# Designing a minibinder against thioredoxin

The target is thioredoxin from Tissierellia.

Target sequence: MKVVENISENTLLFFKTNSCAICDSMIEKLFTELKDIDIDLKIVQIEEEPALKGKYLVFTAPTLLYLKNGNEIFRESGFFDFPKIIHILENELQLN

Starting binder sequence: PSAEETVATARRNVADLLDIFERKGLSRADYDLLRDLVREWFEQRGLPRAALEEIKARVERRAQ

Every structure and binding outcome here is a computed prediction, with no affinity measurement behind it.

## The middle of helix 1 and its neighbors

Problem: What does I20Q, in the binder's first helix, do to predicted affinity?

Solution: It falls sharply. Binder I20 rests against target S25 and E28. Glutamine keeps both contacts and adds hydrogen bonds to that serine, but binder L17 loses target M26 and K29. The new bonds apparently cannot repay the lost nonpolar packing.

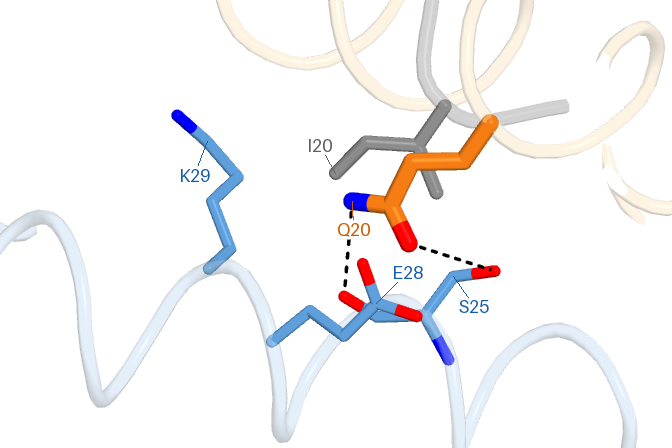
I20Q with target S25, E28 and K29, showing the old side chain in gray, the new in orange and target residues in blue. The close-ups each come from a single predicted structure, whose polar contacts are dashed; the discussion ignores those that don't recur across predictions.

Problem: How does the starting binder fare with R12F/L34S, one edit in each of its first two helices?

Solution: It ranks far lower, with no reliable binding arrangement. Binder R12 originally forms a salt bridge with target E33, while binder L34 meets target I22 and F79. Losing either the charge or the hydrophobic bulk could be responsible.

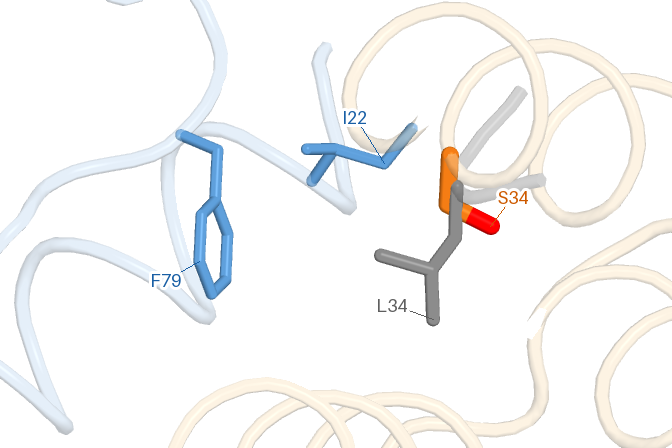
L34S with target I22 and F79.

Problem: What happens when L17H/F21Q makes helix 1 more polar?

Solution: The calculation strongly disfavors it. Binder L17 touches target S25, M26, K29 and F79; histidine reaches only target I22 and S25, hydrogen-bonding to the serine. Binder F21 lies against target I22 and S25, whereas glutamine merely grazes the surface. Again, a hydrogen bond seems a poor substitute for packing.

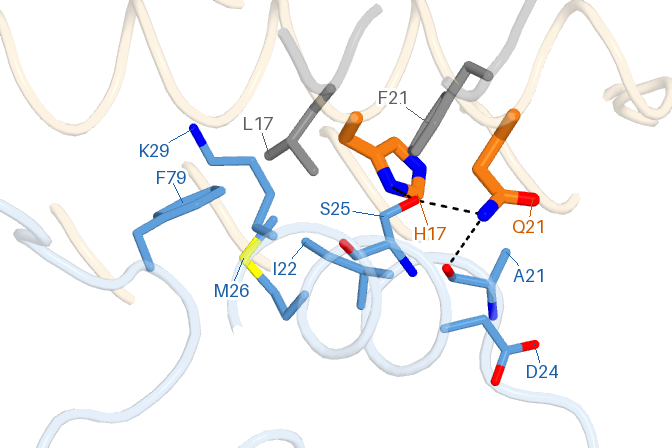
L17H/F21Q with target A21, I22, D24, S25, M26, K29 and F79.

Problem: Where does I20L/L34H, spanning helices 1 and 2, rank?

Solution: Far lower, and the complex cannot be modelled dependably. Leucine changes the branching beside target S25 and E28, and histidine brings polarity to a position facing target I22 and F79. The latter is the larger chemical change, but their effects are not separated.

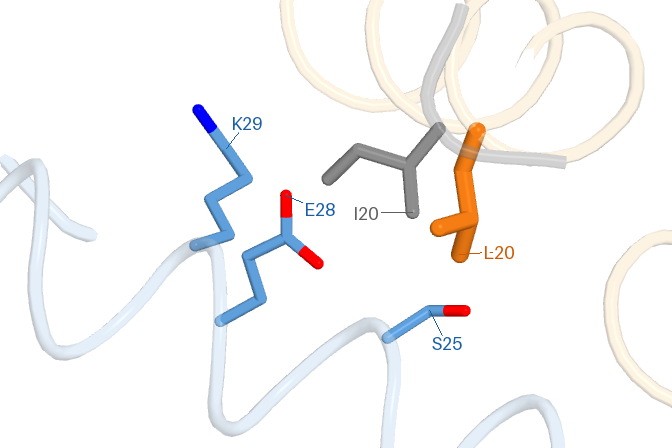
I20L, laid onto the earlier design's pose, with target S25, E28 and K29.

Problem: What follows from L17A alone, midway along helix 1?

Solution: Predicted affinity falls steeply, and the binder's placement becomes uncertain. Alanine suits a helix, but its methyl group probably cannot fill the space leucine occupies among target S25, M26, K29 and F79. The starting design remains the current lead.

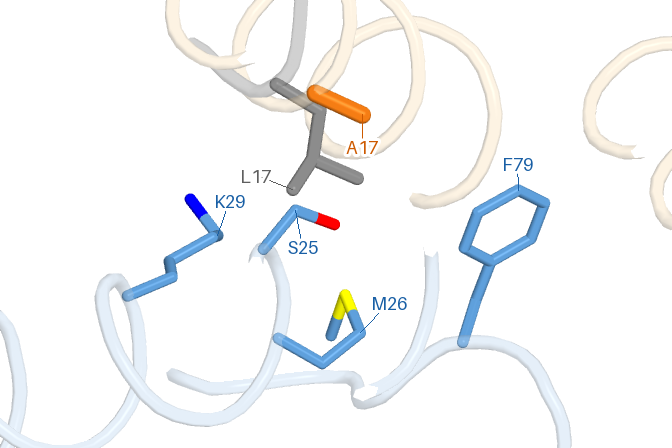
L17A with target S25, M26, K29 and F79.

## The loop and the surface around target F79

Problem: Does G25K, in the loop after helix 1, change the ranking?

Solution: Yes, it comes out ahead in the prediction and becomes the current lead. Neither glycine nor lysine steadily touches the target. Elsewhere, binder T9 and A10 gain target F79, and binder D30 gains target A21. Binder N13 and L17 lose target K29, and the leucine also loses target F79. The loop may shift how the helices sit, though no direct contact explains the gain.

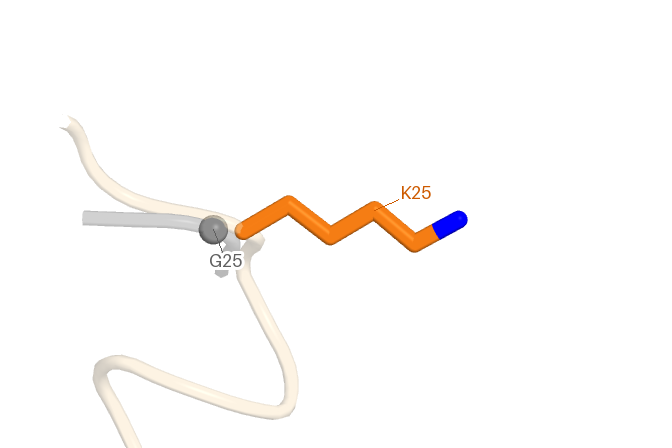
G25K, with no target residue close enough to be drawn.

Problem: With G25K carried forward, how does T9F fare early in helix 1?

Solution: It is predicted to be very damaging. Threonine touches target F79, F80 and D81, while phenylalanine meets target P83 instead. Binder L34 and L37 also lose target F79, suggesting that the large ring displaces the binder.

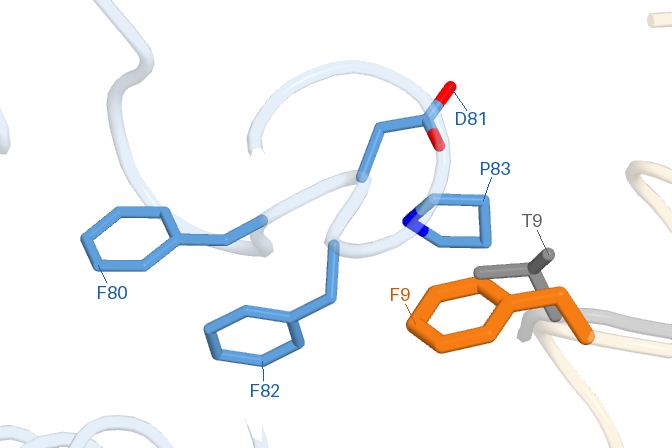
T9F, with the old binder laid onto the new pose, beside target F80, D81, F82 and P83.

Problem: What comes of exchanging aromatic rings in helix 2 with W41F?

Solution: The variant comes out far behind in the prediction. Tryptophan covers target G78 and F79 and hydrogen-bonds to the backbone of target S77. Phenylalanine touches target F79, F80 and D81 but lacks a ring NH to donate. Binder N13 also loses its hydrogen bond to the backbone of target F80, so weaker backbone anchoring is a likely cause.

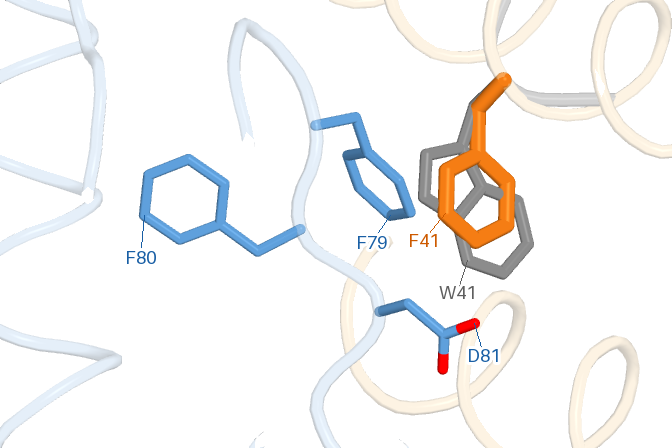
W41F, with the old binder laid onto the new pose, beside target F79, F80 and D81.

Problem: How does the calculation treat V14A in helix 1?

Solution: It disfavors the edit. Valine sits against target F79, which alanine hardly reaches. Binder T9 and A10 lose that ring too, although binder L17 regains it. Valine's bulk appears to help enclose the ring.

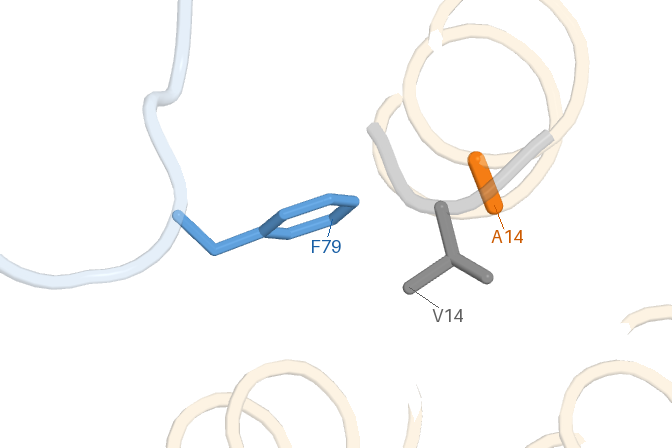
V14A with target F79.

## Along both helices

Problem: What is the effect of F21H/L37K, in helices 1 and 2 respectively?

Solution: Predicted affinity falls a long way. Binder position 21 trades packing against target I22 and S25 for a hydrogen bond to the serine. At binder position 37, lysine keeps target I22, adds target G78 and bonds to the backbone of target A61, but loses target F79. Together, the edits probably sacrifice too much hydrophobic contact.

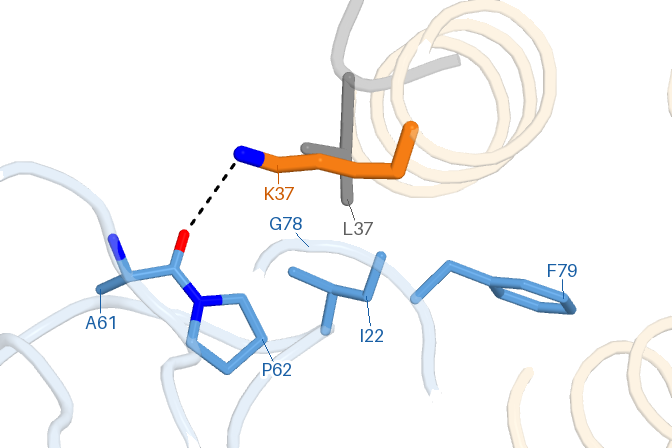
L37K with target I22, A61, P62, G78 and F79.

Problem: How does R12F/K24E, replacing two positive side chains in helix 1, compare with the current lead?

Solution: It ranks much lower and yields no trustworthy complex. In the current lead, binder R12 only brushes target P83, while binder K24 forms a salt bridge with target E28. Reversing that lysine's charge plausibly creates repulsion, though R12F may contribute.

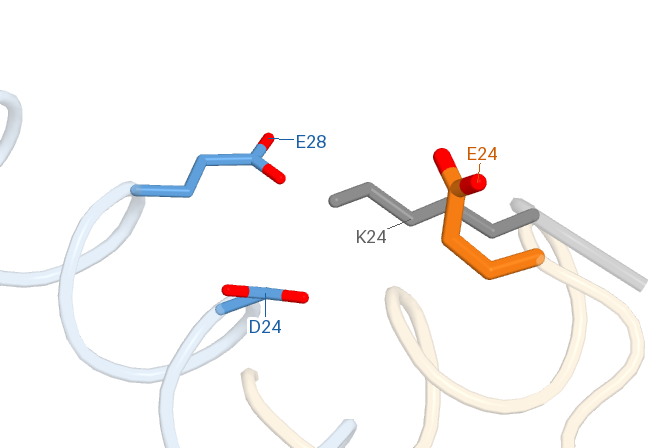
K24E with target D24 and E28.

Problem: What about K24L/R45E, late in helices 1 and 2?

Solution: The pair is strongly disfavored by the calculation, leaving the binding geometry unresolved. Leucine cannot keep the salt bridge to target E28, and binder R45, which only skims target S77, reverses charge. Either edit could matter.

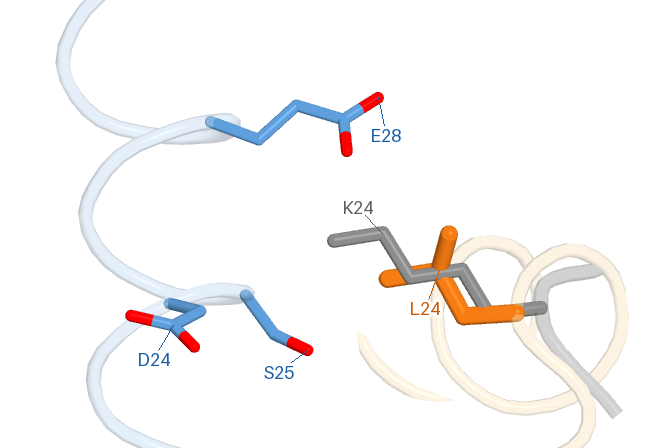
K24L with target D24, S25 and E28.

Problem: How does T9V/L33Q fare, with one edit early in each of these helices?

Solution: Predicted affinity rises, and both edits join G25K in the current lead. Valine keeps threonine's contacts with target F79 and D81 but drops target F80, while binder L17 regains target F79. Binder position 33 only grazes target I22 before and after. Valine may suit the aromatic neighbor and glutamine the interface edge, but neither can be credited alone.

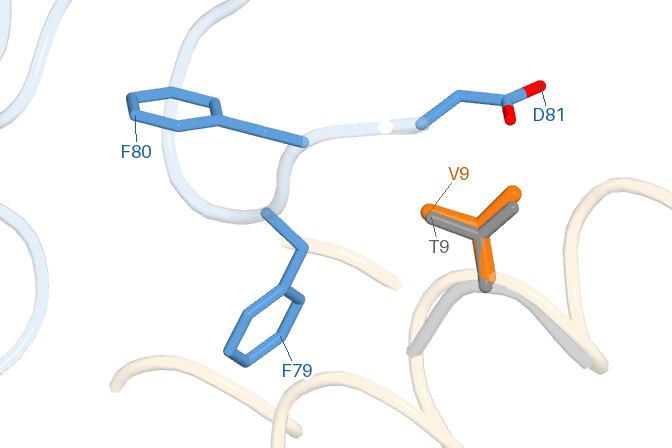
T9V with target F79, F80 and D81.

## The early turns of helix 1

Problem: Does adding one carbon with V9I make a difference?

Solution: The edit is predicted to be tolerated, ranking about level, so valine stays. Both side chains touch target F79 and D81. There seems to be room for a little extra bulk, with nothing gained from it.

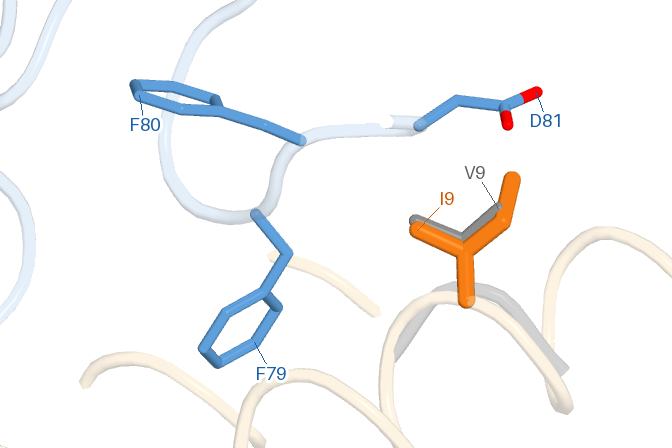
V9I with target F79, F80 and D81.

Problem: What does enlarging the next residue with A10L do?

Solution: The variant ranks lower. Leucine meets target F79 as alanine does, but binder V9 loses its contact with that ring. The larger side chain may crowd out its neighbor.

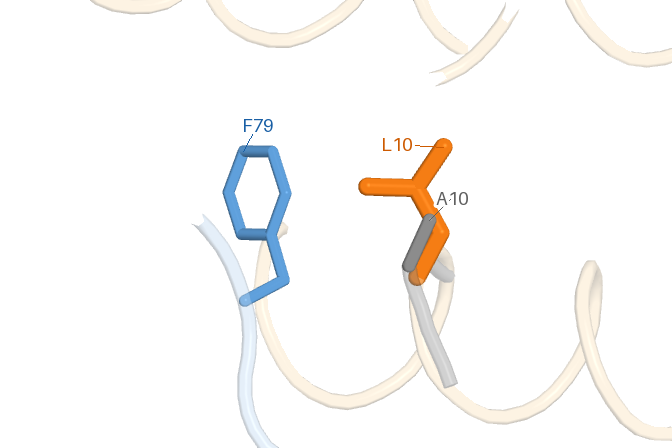
A10L with target F79.

Problem: One turn along the helix, how does R12E/N13F perform?

Solution: It finishes far behind in the prediction. Binder R12 now forms a salt bridge with target D81, and glutamate finds no lasting partner. At binder position 13, phenylalanine adds target M26, K29 and F82 to the existing contacts but forfeits asparagine's hydrogen bond to the backbone of target F80. Binder V14 and L17 also lose target F79. The wider reach apparently fails to offset these losses.

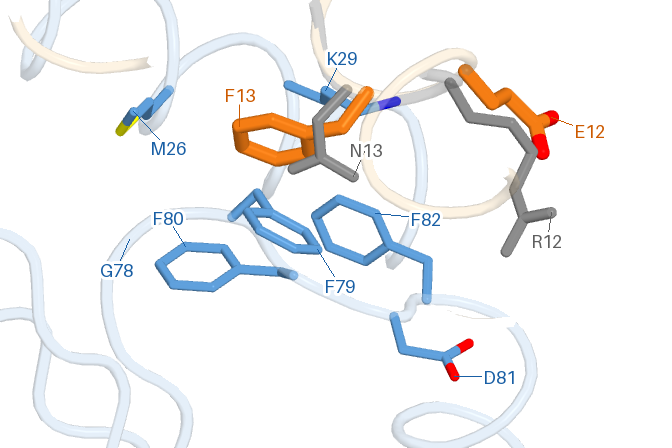
R12E/N13F with target M26, K29, G78, F79, F80, D81 and F82.

## The interface center and its charged rim

Problem: What results from I20P/L34Y, in helices 1 and 2?

Solution: The pair is predicted to be highly damaging, and no dependable placement emerges. Proline lacks a backbone NH and may distort the helix facing target S25 and E28. Tyrosine may be too large or polar for leucine's place against target I22 and F79.

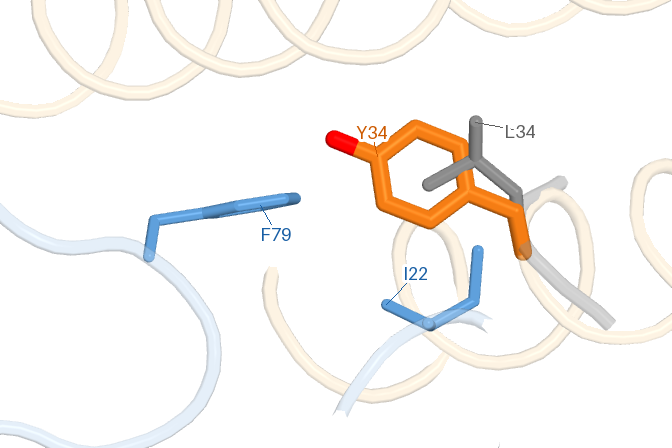
L34Y with target I22 and F79.

Problem: How does R23K/K24H rank, at the end of helix 1?

Solution: About even with the current lead, which is kept. Both original residues form salt bridges with target E28. Binder K23 preserves its bridge, and binder H24 offers a hydrogen bond instead. Continued pairing with the glutamate may explain the tolerance.

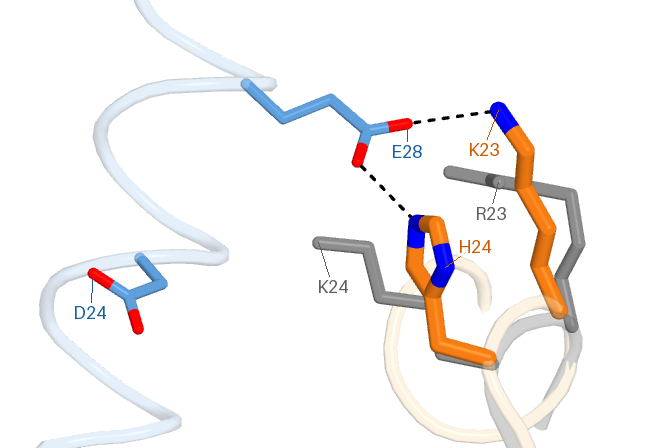
R23K/K24H with target D24 and E28.

Problem: What does R12N, in helix 1, do on its own?

Solution: Predicted affinity is essentially unchanged, and arginine stays. Asparagine gives up the salt bridge to target D81 without a stable replacement, so that bridge seems dispensable. This casts suspicion on the partner edits in earlier variants at binder position 12, although phenylalanine or glutamate could carry costs of their own.

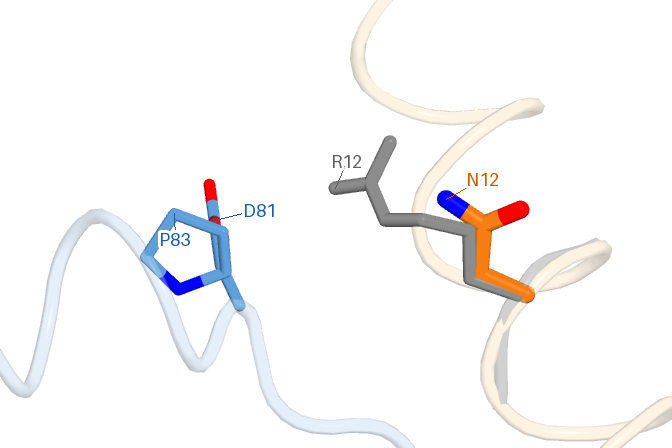
R12N with target D81 and P83.

## The interface as a whole

The best design carries T9V/G25K/L33Q and comes out far ahead of the start in the prediction, with a confidently modelled interface.

Final binder sequence: PSAEETVAVARRNVADLLDIFERKKLSRADYDQLRDLVREWFEQRGLPRAALEEIKARVERRAQ

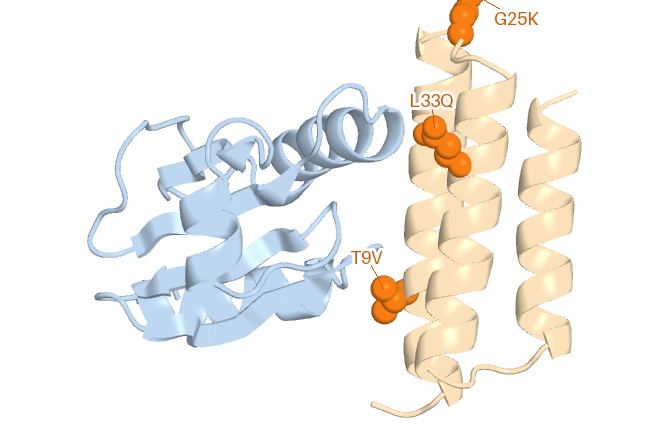
The final complex, with the target pale blue, the binder pale orange and the side chains changed by T9V/G25K/L33Q as orange spheres.

The predictions favor a closely fitted hydrophobic surface over target F79 and I22. Binder V9, A10, V14, L17, L34, L37, V38 and W41 surround the phenylalanine, and binder F21, L34 and L37 cover the isoleucine. Size matters in both directions: the binder ranks best with valine or isoleucine at 9, small alanine at 10, valine at 14 and leucine at 17. Nonpolar I20 on the binder is favored beside target S25 and E28.

The favored polar contacts link binder N13 and W41 to the backbone of target F80 and S77, respectively. Binder positions 23 and 24 appear to need positive or hydrogen-bonding partners for target E28. Lysine is favored over glycine at binder loop position 25, while binder positions 12 and 33 accommodate neutral polar side chains.

The calculations argue against bulky rings at binder position 9, shrinking the central side chains, and trading hydrophobic packing for new hydrogen bonds. Proline within helix 1 and a negative charge facing target E28 also look best avoided, though that evidence comes only from paired edits.